# Tuning a minibinder against Rhodococcus chorismate mutase

The starting design was a 93-residue minibinder that laid its fourth helix across a largely helical surface of Rhodococcus chorismate mutase, with its second helix also reaching the target. All structures and binding changes here came from a prediction model, and none was measured in the lab.

Target sequence: MTVQLDSPGFESAREVVSAQEDLGRLFDEIGTLDAQILEAIERRSELSRRAGIAAKESGTARQAQNHEMRVLDRFAELGADGKTLAMTLLRLGRTRLSS

Starting binder: PLELVKSNYRELSQSDDPEIAASSAVLLENIERFERQGALRNEGSLEGLARAARRLIEAEEAGESDDAIYDAFNDLELAFLSVVYDAMAVLRQ

A model of the two together, with the target as the first chain:
Amino acid sequence: MTVQLDSPGFESAREVVSAQEDLGRLFDEIGTLDAQILEAIERRSELSRRAGIAAKESGTARQAQNHEMRVLDRFAELGADGKTLAMTLLRLGRTRLSS
Amino acid sequence: PLELVKSNYRELSQSDDPEIAASSAVLLENIERFERQGALRNEGSLEGLARAARRLIEAEEAGESDDAIYDAFNDLELAFLSVVYDAMAVLRQ
């Protein structure tokens, strides 16, 4: 018979501390991903601005529109929230820096 | 919201800015085509388009900066893209 009890008291502080540590590691991993997502969004926005300028200058606006429709389709995998996310990304890629 | 979209685009097709006027005329033709196809069923995206068009009209009338007018025009083009996406989803069913 072990002093190790399967009572509520045994799963008390030790198991709570372990679960809090596991949750902390999850938040750290999520935070790392968020930083990567932000960096990718910033890069995507810069590339989109350059592509928009190039398309305007070369008269390929239809090709640019078709690309934007494909972005919406790609994010549709996430449902209605995916469409909203894609529209936000497209807007960020069209935000003009003052000239 | 559809009647507001059409009236706002007719107004924008008379803009002194040739890019806005030409773009608005083409977009109005596309809206009327989708209407004839019965594809304009998403009230939310149509309302967004009507607001974006009105915002651009007001920016031009107020003589706002070139940057503000450009931003309003970009917003209008994105609102139109949202309407086209919804219309194409209807037509695919």
């Amino acid at each position: 018979m072990t002093v190790q009890l399967d009572s509520p008291g045994f799963e008390s502080a030790r198991e709570v501390v372990s679960a809090q540590e596991d949750l902390g590691r999850l938040f750290d991993e999520i935070g790392t991903l968020d930083a990567q997502i932000l960096e990718a969004i910033e890069r995507r926005s810069e590339l989109s601005r350059r592509a928009g300028i190039a398309a305007k200058e070369s008269g390929t606006a239809r090709q640019a529109q078709n690309h934007e429709m494909r972005v919406l389709d790609r994010f549709a995998e996430l449902g209605a929230d995916g469409k909203t996310l894609a529209m936000t990304l497209l807007r960020l890629g069209r935000t003009r820096l003052s000239s | 919201p559809l009647e507001l979209v059409k009236s706002n685009y007719r107004e924008l097709s008379q803009s002194d800015d040739p890019e806005i006027a030409a773009s608005s005329a083409v977009l109005l033709e596309n809206i009327e085509r989708f209407e004839r196809q019965g594809a304009l069923r998403n009230e939310g995206s149509l309302e967004g388009l009507a607001r974006a068009a009105r915002r651009l009209i007001e920016a031009e009338e107020a003589g706002e900066s070139d940057d503000a007018i450009y931003d309003a025009f970009n917003d209008l083009e994105l609102a139109f893209l949202s309407v086209v996406y919804d219309a194409m989803a209807v037509l695919r069913q």

On binder helix 4, Leu78, Leu81, Val84 and Tyr85 covered a hydrophobic stretch that included target Met69, Leu72, Met87 and Leu90. Around it, binder Asp75, Glu77 and Asp86 formed salt bridges with target Arg91, Arg94 and Lys83, respectively. From helix 2, binder Glu19 paired with target Lys56. All edits below were made to the binder.

## The face of helix 4

The first mutant changed Tyr85 to Trp and was predicted to bind far better. The tyrosine had rested against target Met69, Leu72, Asp73 and Lys83. Tryptophan kept target Leu72 and Lys83 but exchanged the others for Phe75, Ala76 and Gly82. Its broader ring probably fitted the space left by the small alanine and glycine. This mutant became the baseline.

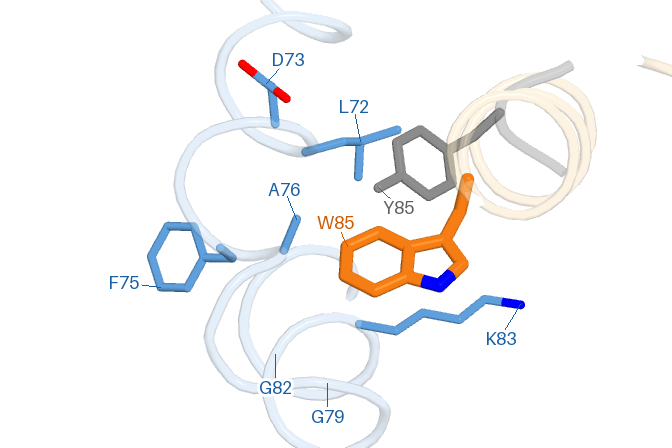
Tyr85 to Trp near target Leu72, Phe75, Ala76 and Lys83, with the old side chain gray, the new one orange and target residues blue. In every panel, a dashed line is a polar contact in that particular model; the text counts only contacts that most of the models share.

Pairing Leu78 to Ser with Val84 to Gly was predicted to destabilize the complex. Binder Leu78 had nestled among target Met87, Leu90, Arg91 and Arg94, whereas serine only hydrogen-bonded to the arginines. Glycine gave up most of the valine's contact with target Met69 and Leu72. Lost hydrophobic packing was the likely cost, though neither edit was isolated.

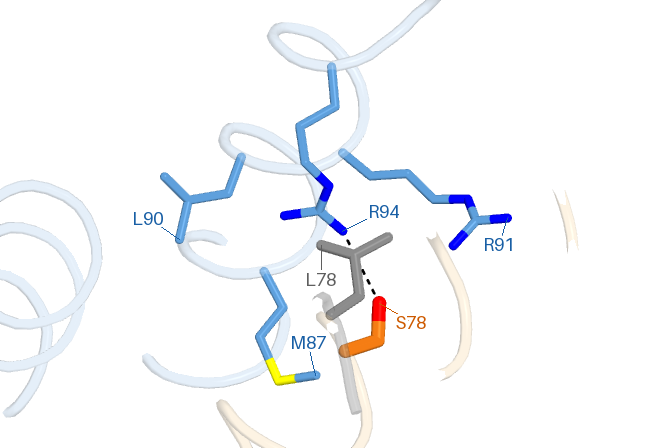
Leu78 to Ser beside target Met87, Leu90, Arg91 and Arg94.

With Tyr70 to His and Arg92 to Phe, the design was less likely to bind, by the model. Histidine still lay against target Arg96, although binder Asp67 lost its salt bridge there. Phenylalanine only grazed target Asp73, formerly the arginine's salt-bridge partner. Losing these charge pairs together may have mattered.

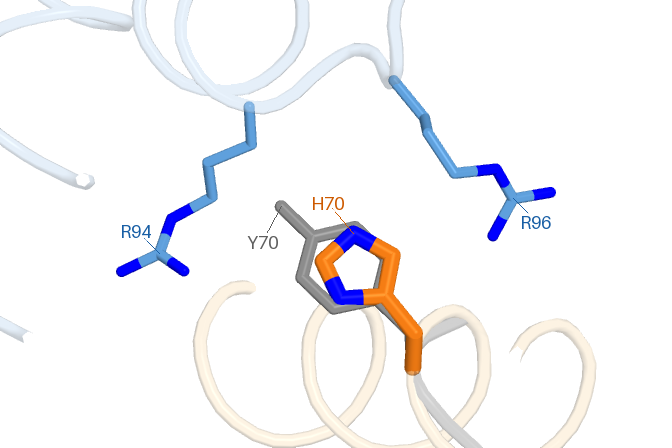
Tyr70 to His with target Arg94 and Arg96.

Changing Asn74 to Asp left predicted binding about the same. A hydrogen bond to target Arg94 became a salt bridge, and the packing remained. The added attraction may have been offset by the cost of stripping water from a charged group. The baseline kept its asparagine.

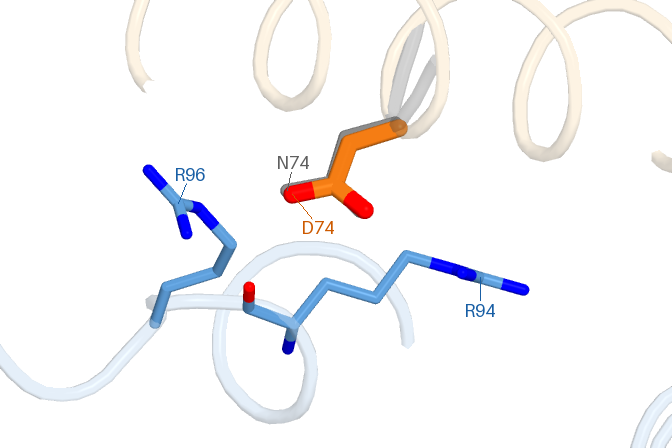
Asn74 to Asp next to target Arg94 and Arg96.

## Helix 2 and the middle of helix 4

The mutant combining Glu19 to Asp and Leu81 to Val was predicted to bind far worse. The shorter aspartate touched target Lys56 without forming the salt bridge. Valine kept target Leu72 and picked up Leu90 but lost Glu68 and Met87, and binder Leu78 also came away from that methionine. Reduced reach at either position could have been responsible.

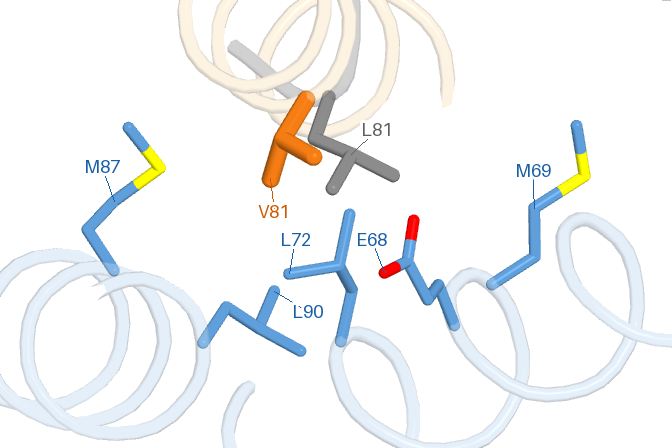
Leu81 to Val among target Glu68, Met69, Leu72, Met87 and Leu90.

Changing Glu19 to Trp was predicted to stabilize the complex. The salt bridge to target Lys56 disappeared, but the ring spread over target Ala55, Lys56, Gly59, Thr60 and Ala61. These mostly small residues, in and around a loop, apparently offered more to a flat aromatic surface than to a charge. The new baseline carried Trp19 and Trp85.

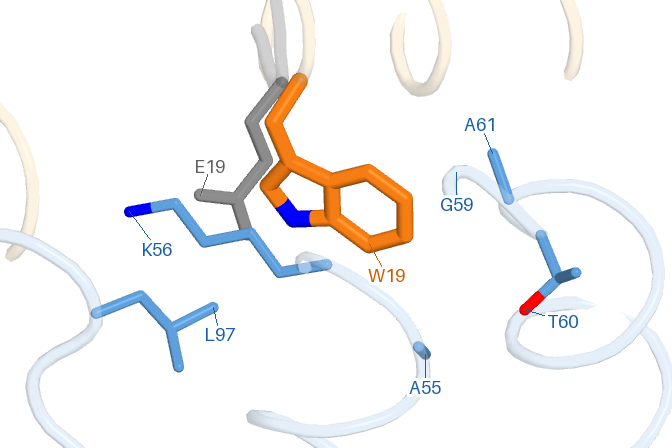
Glu19 to Trp beside target Ala55, Lys56, Gly59, Thr60 and Ala61.

Next came Phe80 to Tyr with Leu81 to Ile, which made the design far less likely to bind, by the model. Tyrosine gained a hydrogen bond to target Gln65 but lost the phenylalanine's contact with target Met69. Isoleucine, like valine, traded target Glu68 and Met87 for Leu90. That repetition suggested that branching near the backbone suited binder position 81 poorly, although both mutants carried a second edit.

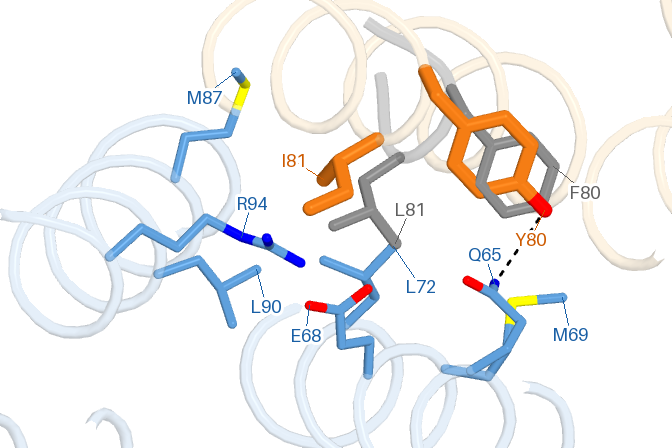
Leu81 to Ile and Phe80 to Tyr with target Gln65, Glu68, Met69, Leu72 and Met87.

Changing Glu77 to Ser made little difference to predicted binding. Serine replaced the packing and salt bridge at target Arg94 with a hydrogen bond, so a negative charge seemed dispensable here. The baseline stayed as it was.

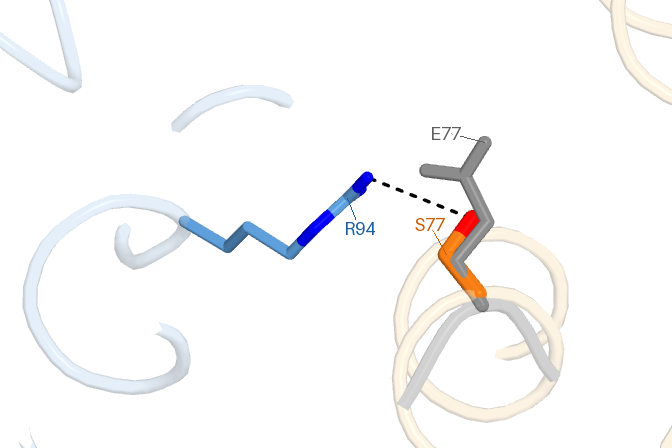
Glu77 to Ser facing target Arg94.

## The patch around target Leu72 and Lys83

Together, Leu27 to Phe and Trp85 to Lys were predicted to destabilize the complex greatly. The model could not place this binder reliably, so there were no new contacts to interpret. Binder Leu27 had only brushed target Gln65, while Trp85 had been well packed. Putting a positive charge beside target Lys83 in place of that ring was a plausible cause, but the phenylalanine could not be excluded.

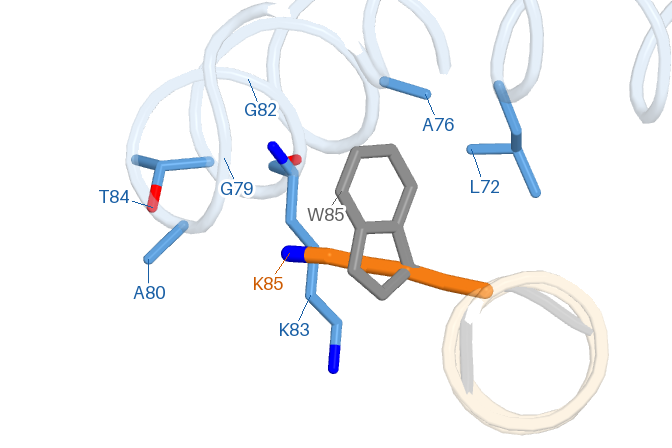
Trp85 to Lys, overlaid on the baseline's pose, near target Leu72, Ala76, Gly82 and Lys83.

A mutant carrying Asn74 to Asp and Trp85 to Leu was predicted to bind worse. Aspartate again paired with target Arg94. Leucine touched target Lys83 and Met87 but no longer reached Leu72, Phe75, Ala76 or Gly82, and binder Ser82 and Asp86 lost their polar links to the lysine. Since the aspartate alone had been neutral on an earlier baseline, removing the large ring was the likelier cause.

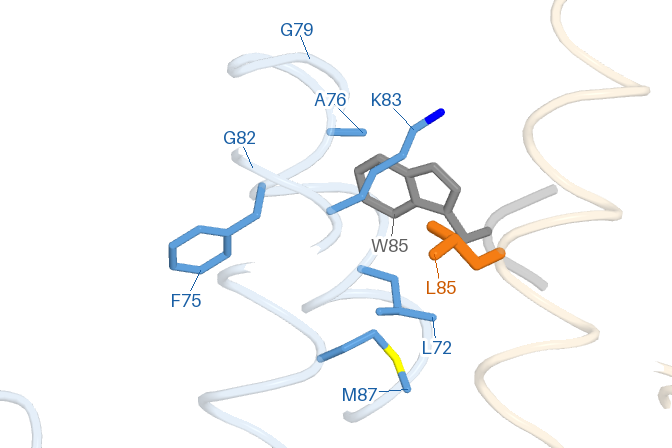
Trp85 to Leu among target Leu72, Phe75, Ala76, Lys83 and Met87.

## The start of helix 4

After Asp66 to Thr, the design was about as likely to bind, by the model. Neither side chain made lasting contact with the target. The distant salt bridge between binder Arg92 and target Asp73 vanished, which suggested that it counted for little by itself.

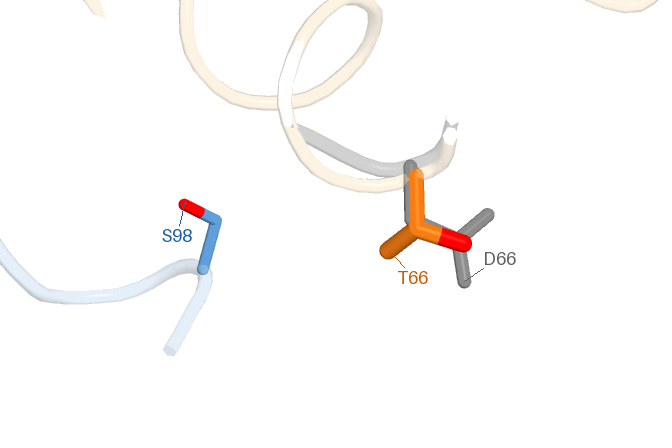
Asp66 to Thr shown with target Ser98.

Changing Tyr70 to Trp had no clear effect on predicted stability. In this baseline the tyrosine only skimmed target Lys56, and tryptophan did the same. A larger ring apparently added nothing without a surface to settle on. Neither this edit nor the previous one was kept.

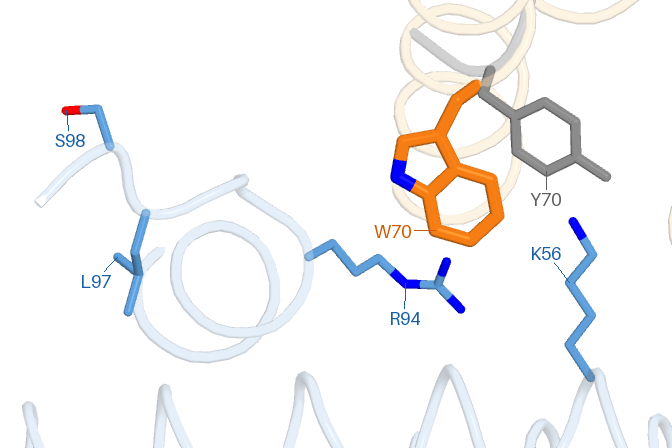
Tyr70 to Trp with target Lys56, Arg94, Leu97 and Ser98.

## The hydrophobic center and the target loop

The Leu81 to Lys mutant was predicted to bind about as well as the baseline and was not carried forward. Lysine preserved the leucine's packing against target Glu68, Leu72 and Met87 and added Leu90. Its tip formed a salt bridge with target Glu68 and a hydrogen bond with target Gln65, but also approached the positive target Arg94. Its long, unbranched chain probably stood in for leucine while the polar gains and costs cancelled.

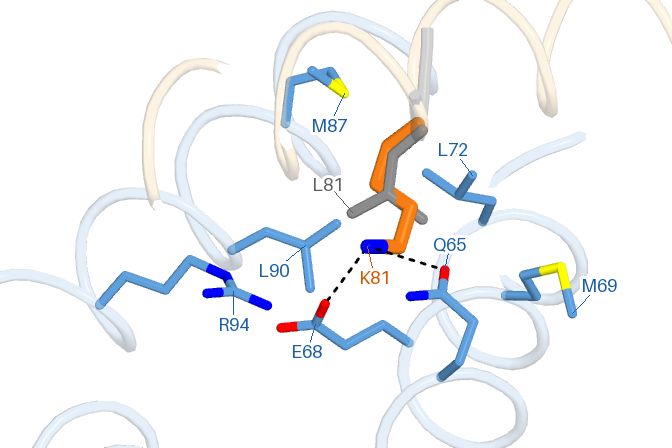
Leu81 to Lys among target Gln65, Glu68, Leu72, Met87 and Arg94.

Combining Trp19 to Tyr with Leu78 to Phe left predicted binding essentially unchanged, and the baseline stood. Tyrosine covered the tryptophan's patch apart from target Thr60, and phenylalanine met the same target residues as the leucine. Binder Ser82 and Asp86 lost their links to target Lys83, so retaining the packing seemed to matter more than those polar contacts.

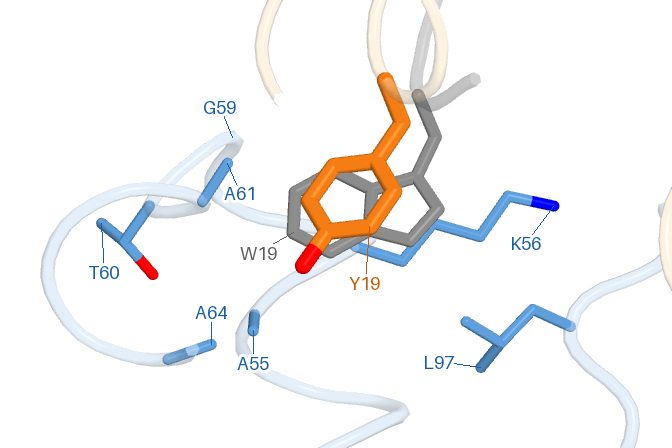
Trp19 to Tyr beside target Ala55, Lys56, Gly59, Thr60 and Ala61.

## The edges of the interface

With Leu27 to Ser and Glu77 to Ser, the design was more likely to bind, by the model. Binder Ser27 hydrogen-bonded to target Gln65, which the leucine had hardly reached, and binder Ser77 again swapped a salt bridge for a hydrogen bond to target Arg94. Glu77 to Ser alone had been neutral on this baseline, so the gain probably came from Ser27 or from the combination. Both edits entered the baseline.

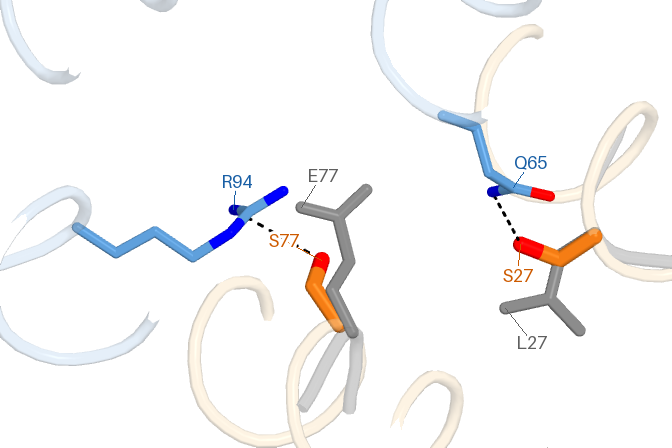
Glu77 to Ser and Leu27 to Ser with target Arg94 and Gln65.

Adding Asn74 to Asp and Met88 to His neither stabilized nor destabilized the predicted complex appreciably. Aspartate once more turned a hydrogen bond with target Arg94 into a salt bridge. Histidine gave up the methionine's packing against target Leu72 for a hydrogen bond to target Asp73. The exchanges looked roughly even, and neither was kept.

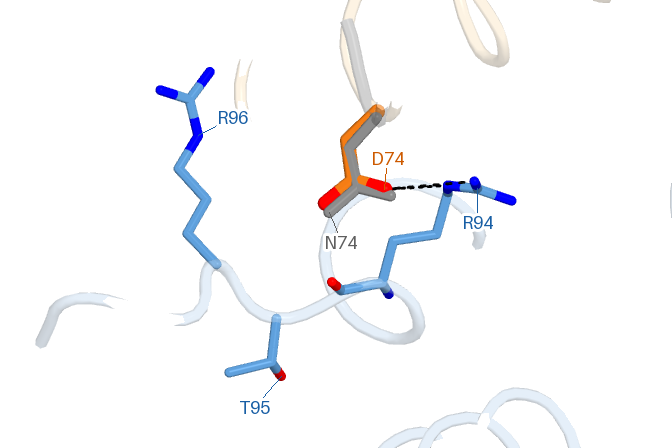
Asn74 to Asp near target Arg94, Thr95 and Arg96.

On its own, Trp19 to Tyr gave about the same predicted binding. The smaller ring lost target Thr60 but still covered target Ala55, Lys56, Gly59 and Ala61, so either aromatic residue seemed adequate. The baseline retained tryptophan.

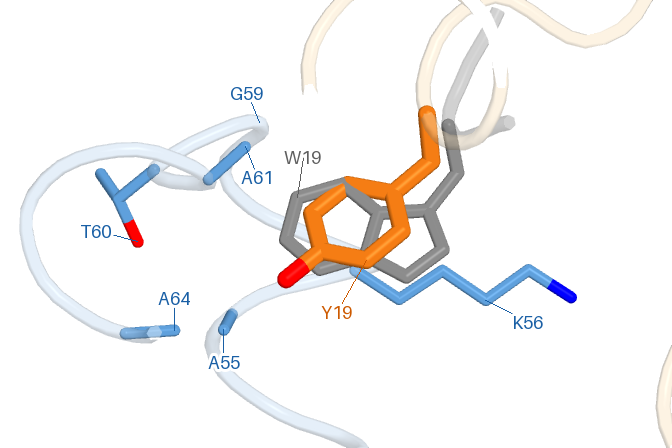
Trp19 to Tyr with target Ala55, Lys56, Gly59, Thr60, Ala61 and Ala64.

## The whole interface

The best design carried Glu19 to Trp, Leu27 to Ser, Glu77 to Ser and Tyr85 to Trp. It was predicted to bind far better than the start, and its interface was modelled with confidence.

Final binder: PLELVKSNYRELSQSDDPWIAASSAVSLENIERFERQGALRNEGSLEGLARAARRLIEAEEAGESDDAIYDAFNDLSLAFLSVVWDAMAVLRQ

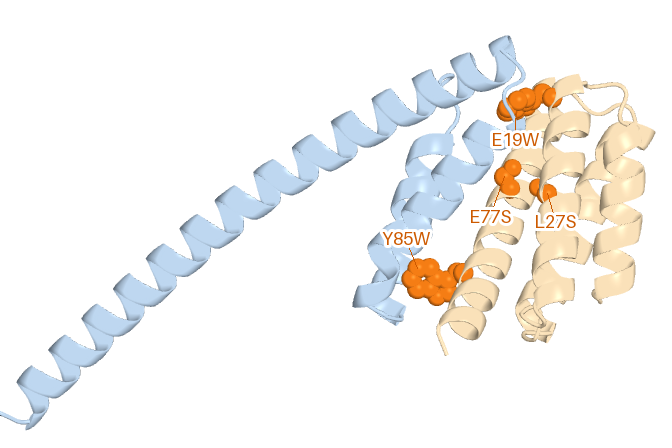
The final complex, with the target pale blue, the binder pale orange and side chains that differ from the start as orange spheres.

The predictions favored large aromatic side chains at two sites. At binder position 85, tryptophan did best, reaching target Phe75, Ala76 and Gly82 while holding Leu72 and Lys83. At binder position 19, tryptophan across the loop around target Gly59 outdid a salt-bridging glutamate, and tyrosine served about equally well.

Between those sites, they favored side chains long enough to pack against target Leu72, Met87 and Leu90: leucine or phenylalanine at binder position 78, and leucine or lysine at 81. At the edge, they favored a small hydrogen-bonding residue facing target Gln65, though binder Ser27 was only tested alongside Ser77. Near target Arg94, neutral polar and acidic side chains fared alike.

The model's results argued against lysine or leucine at binder position 85, valine or isoleucine at 81, shrinking 78 and 84 together, and pairing His70 with Phe92. Each of those warnings came from a mutant with two edits, so they were less firmly tied to a single position than the preference for the two aromatic anchors.